# Designing a minibinder for a DUF302 protein

The target is a DUF302 domain-containing protein from Actinomycetes.

Target sequence: MSYDRTVRLAVTDFDAATAAVRQALADQGFGSLTEIDVQATLKAKLGHDMEDYLILGACNPPLAHQALEADRSIGLLLPCNVVVRRDGDHTLVQALDPDTMVTLTGLDVLKPVADEATVRLDAALSALAAT

Starting binder: SALAERHQAQMRRLFEAFAEKIREAKKKGRERALVVLQVAKQMIYTYALGAMAEVPPDEARQLYDLMQELVRRAQEIFESNN

A model of the two together, with the target as the first chain:
């Protein structure tokens, strides 16, 4: 059982890859509510070196609203995290499987929300894979 | 500082919520519990890393250490016989 969906990009410019990810998500209705530049934060705070690693908090507001109406505690899983990170000469894009919200809550009423999020997320990842 | 203490408290609340979910998932099988564990780790990491950016290095170190402790405890719950 997988909890994430992953795409590998041949794009070597990390900023270009990040911009493509943001656009692909936006085309499917996901905005970035939060951003964590993990590489920069660990370097600045701890002096640790690591690969380029960015976490985007992707949110589709209508779907987030529907999920919150079904279970206020679903906020523990929102916004949906999308990781963009360097892996050798490729860039990986990893998104949390939206079906996880149904798995964790046991609430079948969330299935339509999870299914719609999955359709949109897969469309975004497919668009990225075509580049 | 008060901000760092608030972040530590929130991290512990996140951990406690997921600890219960891991225990519940274990009753349904190892495969389900593994998914819950991985999501719990991801949420603790994401919160802690974001919080570290808002505080000075000495407090960021404390949040980082707490993050590692809570992730380890979540793993232990997953692996325990209880």
């Amino acid at each position: 059982m997988s909890y994430d969906r992953t795409v590998r990009l041949a794009v070597t410019d990390f900023d270009a890859a990040t911009a493509a990810v943001r656009q692909a998500l936006a085309d499917q209705g996901f905005g970035s509510l939060t951003e964590i530049d993990v590489q920069a934060t660990l370097k600045a705070k701890l002096g640790h070196d690591m690969e380029d690693y960015l976490i985007l908090g992707a949110c589709n507001p209508p779907l987030a609203h529907q999920a919150l109406e079904a279970d206020r505690s679903i906020g523990l899983l929102l916004p949906c995290n999308v990781v963009v990170r360097r892996d050798g000469d490729h860039t990986l894009v990893q998104a949390l499987d939206p079906d996880t919200m149904v798995t964790l809550t046991g609430l079948d009423v969330l299935k339509p929300v999870a299914d719609e999020a999955t359709v949109r997320l897969d469309a975004a990842l497919s668009a990225l894979a075509a580049t | 500082s008060a901000l760092a203490e608030r972040h530590q408290a929130q991290m512990r609340r996140l951990f406690e919520a997921f600890a219960e979910k891991i225990r519940e998932a274990k009753k349904k099988g190892r495969e389900r519990a593994l998914v819950v564990l991985q999501v719990a780790k991801q949420m603790i990491y994401t919160y802690a890393l974001g919080a570290m950016a808002e505080v000075p290095p000495d407090e960021a170190r404390q949040l980082y250490d707490l993050m590692q402790e809570l992730v380890r405890r979540a793993q232990e719950i997953f692996e325990s016989n209880n």

All structures and outcomes described here are predictions from a structural model, plausible but untested by experiment.

## 1. L14->I

Binder L14, in the first helix, rests against target L76. Changing it to isoleucine is computed to be neutral, and the starting design remains the parent, the best design so far. I14 only grazes L76, suggesting that close packing from this position matters little.

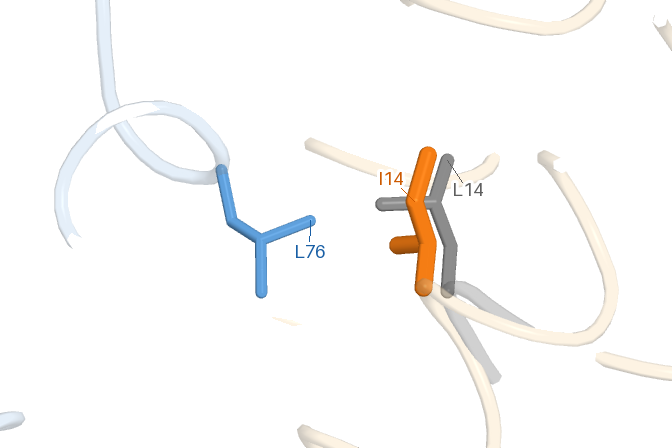
L14->I beside target L76, with the old side chain gray, the new one orange and target residues blue. The close-ups each come from a single predicted structure, whose polar contacts are dashed; a bond that most other predictions lack is treated as absent in the text.

## 2. E31->F

In the second helix, binder E31 lies against target M1 and hydrogen bonds to its backbone. Phenylalanine here gives a predicted loss, so E31 stays. The model cannot place this candidate reliably, which leaves the structural cause uncertain.

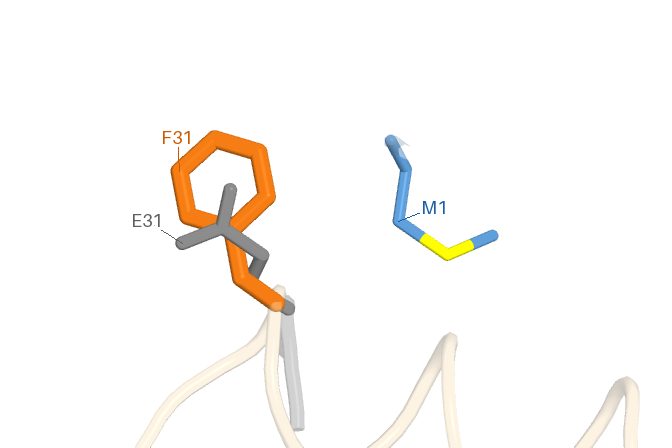
E31->F near target M1.

## 3. L49->I

Farther along the second helix, binder L49 touches V38 and L42 on a target helix. The isoleucine mutation brings a large predicted gain, and this candidate becomes the parent.

I49 keeps target V38 and exchanges L42 for T41 and the strand residue I36. Isoleucine branches closer to the backbone than leucine, which probably suits this mostly nonpolar junction of strand and helix. The gain comes even though binder T46 loses its hydrogen bond to target N81.

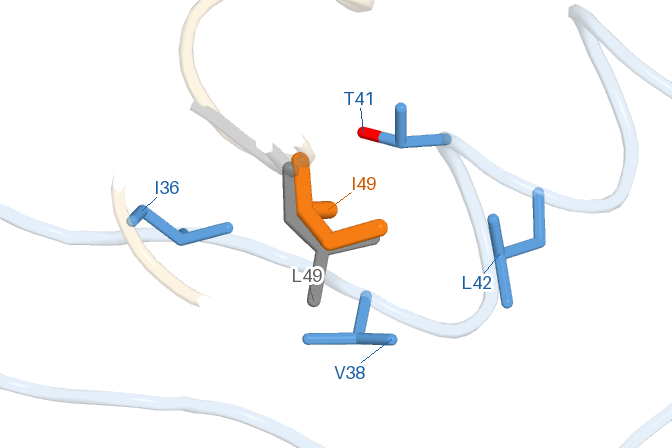
L49->I among target I36, V38, T41 and L42.

## 4. R32->Y

Binder R32, early in the second helix, leans on target T103. With tyrosine in its place, the candidate is less likely to bind, by the model, and is set aside. Y32 also touches T103, so the contacts do not explain the difference.

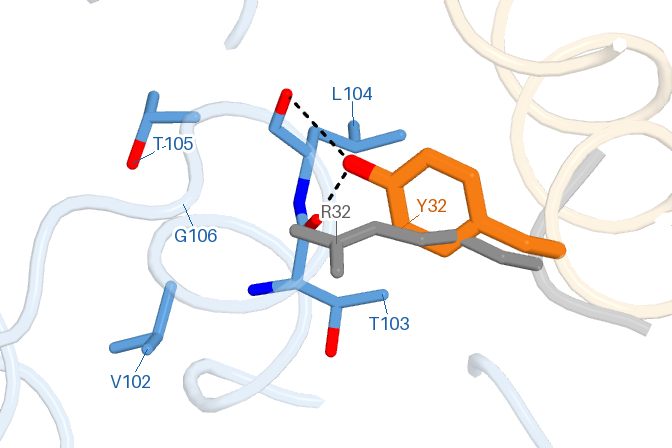
R32->Y beside the target segment from V102 to G106.

## 5. M43->K

Binder M43 sits midway along the second helix, against target L77. Lysine is computed to be strongly favorable, and it joins I49 in the new parent.

K43 still touches L77 and adds hydrogen bonds to the backbone of target L77 and P79. Its hydrocarbon stem can pack much as methionine does, while its amino group can donate to carbonyl oxygens, a likely source of the gain. Other contacts shift too: binder A17, F18 and K21 gain packing against target L76, while binder F18 leaves target L77 and binder V39 leaves target L104.

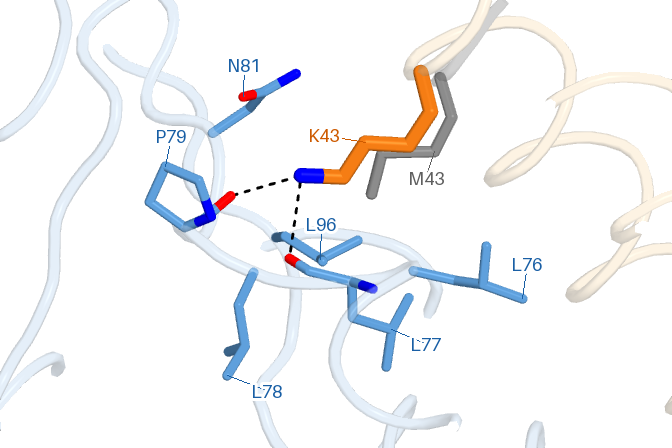
M43->K near target L76 through P79, N81 and L96.

## 6. T46->M

In this parent, binder T46 of the second helix touches the target strand residues I36 and I55 and again hydrogen bonds to N81. Methionine produces a large predicted loss, and threonine is retained.

M46 touches all three residues but makes no hydrogen bond, and binder K21 loses contact with target L76. The site seems to suit a short, branched side chain with a hydroxyl better than a long, nonpolar one.

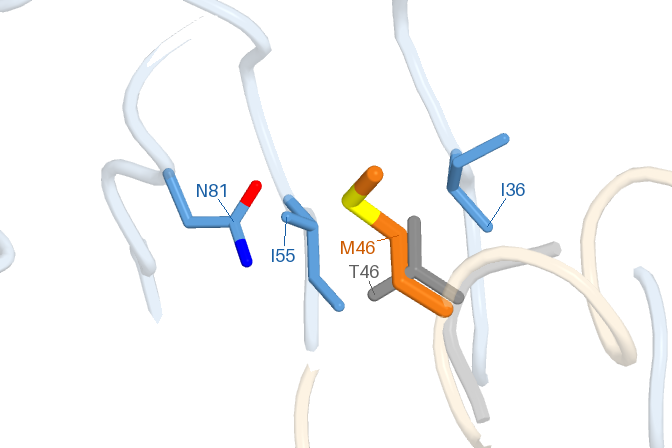
T46->M against target I36, I55 and N81.

## 7. Q68->K

Binder Q68, in the third helix, has no lasting contact with the target. Lysine leaves the prediction essentially unchanged and is not adopted. K68 also makes no stable contact, so its charge probably lies too far away to matter.

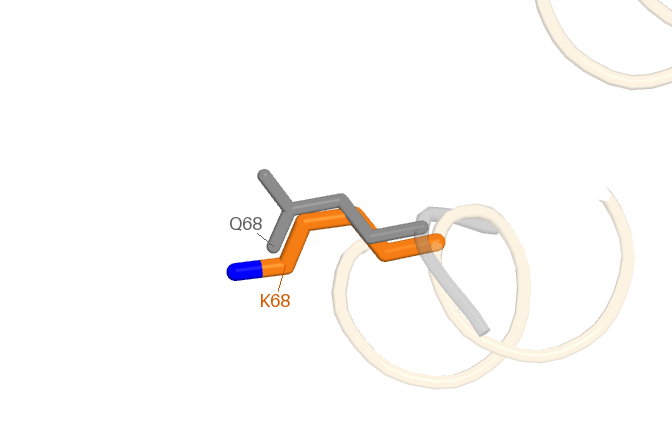
Q68->K, with no target residue close enough to show.

## 8. Y47->Q

Although it neighbors T46 in the second helix, binder Y47 does not consistently touch the target. The model finds glutamine about as good, and the parent stands. Q47 likewise stays off the target. Adjacent residues in a helix point about 100 degrees apart, which may explain why one matters and the next tolerates change.

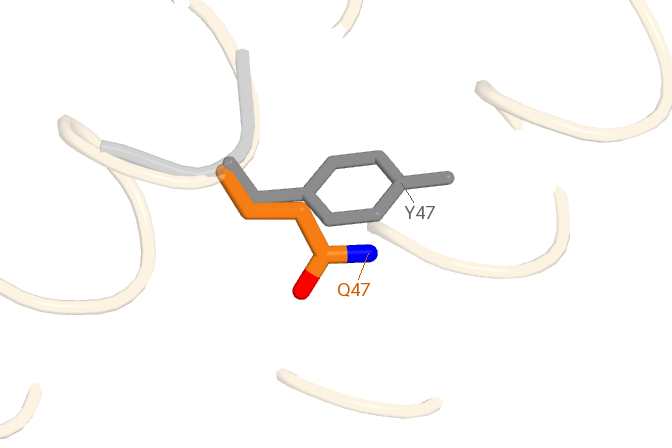
Y47->Q, with no target residue within drawing range.

## 9. I49->L

Binder I49 contacts target I36, V38 and T41, and this mutation restores the original leucine with K43 now present. The reversal is computed to be unfavorable, so I49 is kept.

L49 returns to target V38 and L42. Binder Y45 also loses its contact with target V38, as does binder T46 with target I36. Since the two isomers are equal in size, shape is the likely cause, affecting how the neighbors pack as well.

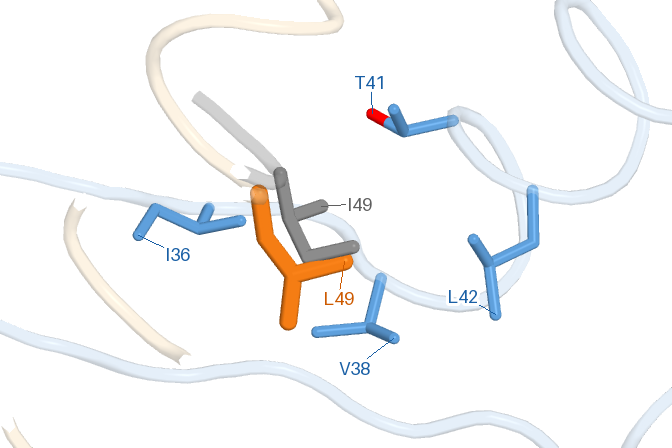
I49->L among target I36, V38, T41 and L42.

## 10. Q38->E

Binder Q38, in the second helix, lies against the target loop residue Y3. Glutamate brings no clear predicted gain or loss and is not carried forward. E38 preserves the contact, which may depend more on the shape the two residues share than on charge.

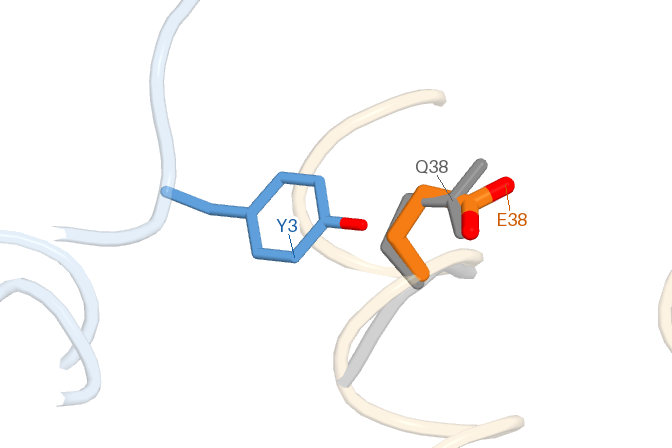
Q38->E next to target Y3.

## 11. E31->F

Phenylalanine again replaces binder E31, which touches target M1, this time in the parent carrying K43 and I49. The result is a predicted loss, and the parent is unchanged.

F31 reaches M1, but binder V35 no longer does, so the ring may displace its neighbor. With either parent, the model prefers glutamate to this bulky aromatic residue.

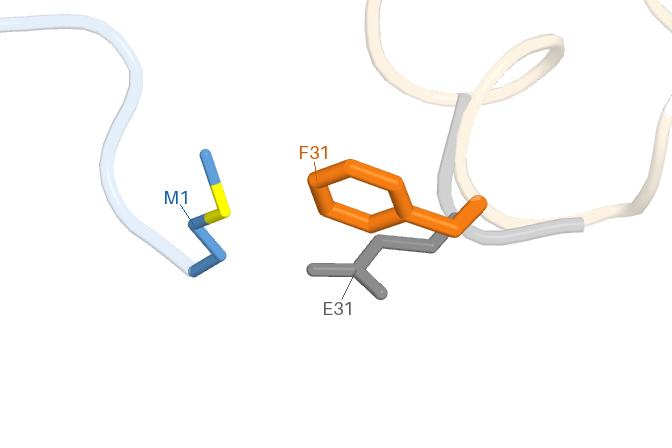
E31->F beside target M1.

## 12. G50->Q

Binder G50, in the second helix, only brushes target I36. Glutamine makes the candidate less likely to bind, by the model, and glycine stays.

Q50 packs against I36, but the hydrogen bond from binder T46 to target N81 disappears. The added side chain may crowd the helix where it approaches the target's strands, costing more than the new contact returns.

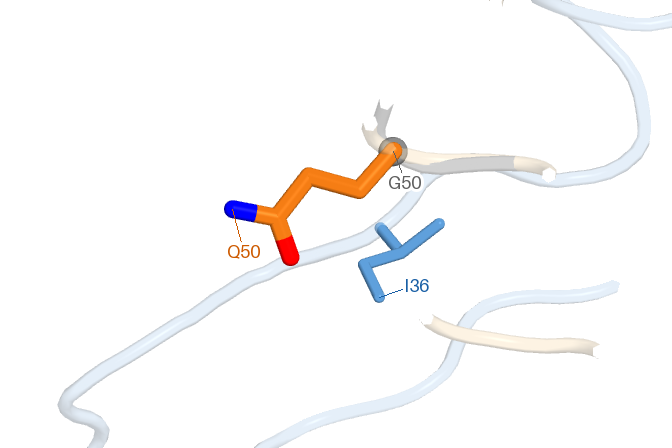
G50->Q facing target I36.

## 13. V35->A

Binder V35, in the second helix, touches both target M1 and T103. Trimming it to alanine makes little predicted difference, and the parent keeps valine. A35 retains only a faint contact with T103, suggesting that the packing here contributes little. The loss of the V35 contact is therefore unlikely to explain the E31->F result by itself.

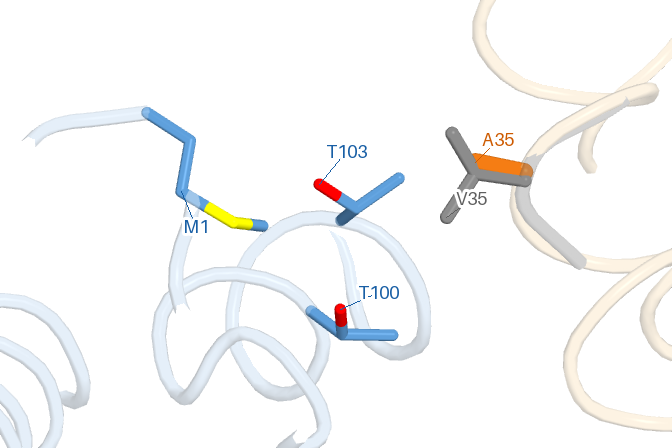
V35->A near target M1, T100 and T103.

## 14. A60->E

Binder A60, in the third helix, sits against target K45. Glutamate is computed to be strongly unfavorable and is discarded.

A salt bridge to the lysine might seem attractive, but the model finds no dependable bound arrangement. There may be room only for a small residue, though without a reliable structure this remains conjecture.

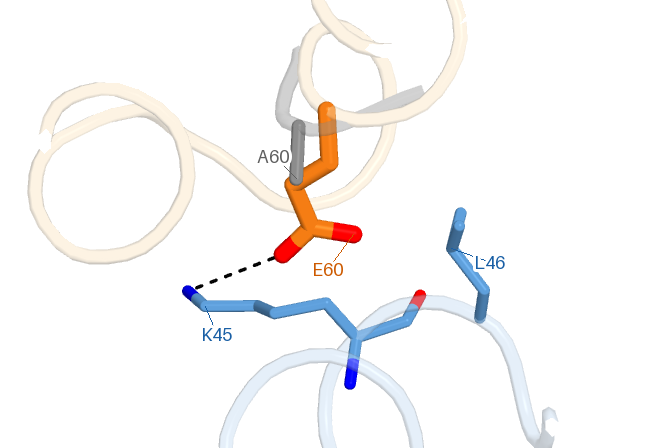
A60->E near target K45 and L46.

## 15. K43->F

Binder K43 rests on target L77 and hydrogen bonds to the backbone of L77 and P79. Phenylalanine causes a large predicted loss, so lysine remains.

F43 touches target L77 and L96, and binder V39 gains contacts with target Y3 and L104. However, the ring cannot make lysine's hydrogen bonds, and binder A17, F18 and K21 all lose target L76. Both methionine and phenylalanine fall far short of lysine, suggesting that this site rewards a hydrogen bond donor over nonpolar bulk.

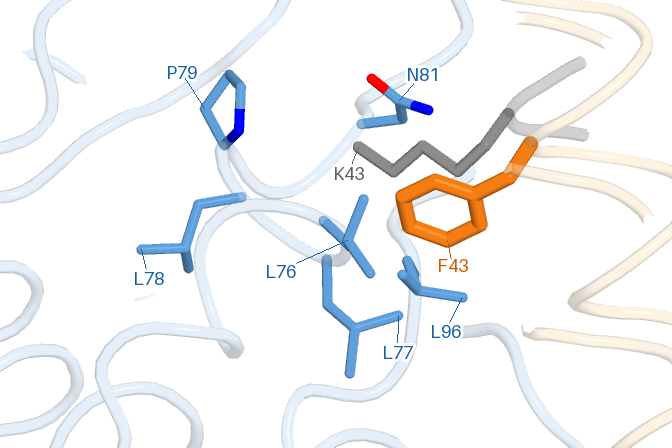
K43->F near target L76 through P79, N81 and L96.

## 16. Y64->F

Binder Y64, in the third helix, lies against target L42 and L46. Removing its hydroxyl by mutation to phenylalanine is computed to be neutral, and the parent stands. F64 keeps both contacts, so the ring probably supplies what these leucines need.

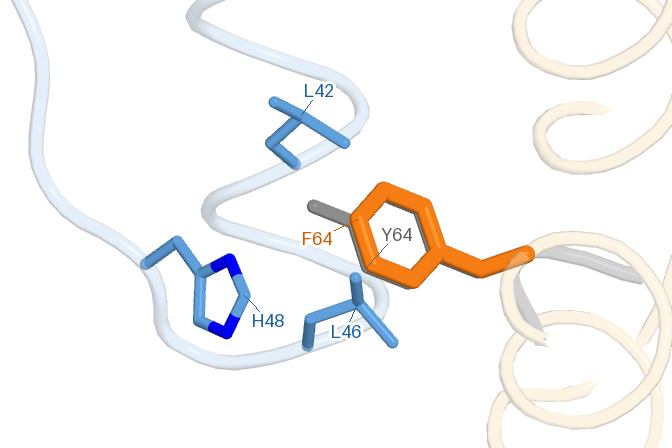
Y64->F beside target L42, L46 and H48.

## The final design and what the target favors

The best design is candidate 5, which carries L49->I and M43->K and shows a large predicted gain over the start, with a confidently modelled interface.

Final binder: SALAERHQAQMRRLFEAFAEKIREAKKKGRERALVVLQVAKQKIYTYAIGAMAEVPPDEARQLYDLMQELVRRAQEIFESNN

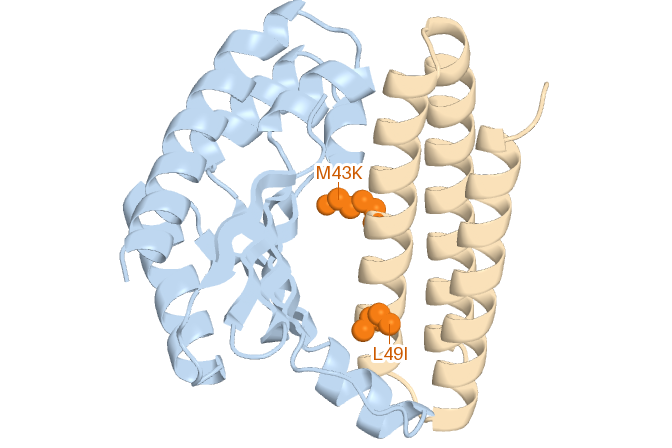
The final complex, with the target pale blue, the binder pale orange and the side chains from M43->K and L49->I as orange spheres.

The predictions favor an interface built on the binder's second helix. Position 43 does best with lysine, which packs against target L77 and donates hydrogen bonds to the backbone of L77 and P79. Position 46 favors compact threonine, touching target I36 and I55 and bonding to N81. Position 49 favors isoleucine's branched shape against target I36, V38 and T41.

The other helices flank this core. Binder A17, F18 and K21 cover target L76, while either tyrosine or phenylalanine at binder position 64 covers target L42 and L46. Binder positions 14, 35, 38, 47 and 68 each tolerate the one substitution tried.

The model favors keeping binder G50 and A60 small, and avoiding the aromatic replacements tried at E31 and R32. It also disfavors methionine or phenylalanine at 43, methionine at 46 and leucine at 49. Fitted shape and well-placed hydrogen bonds appear to serve this target better than added bulk.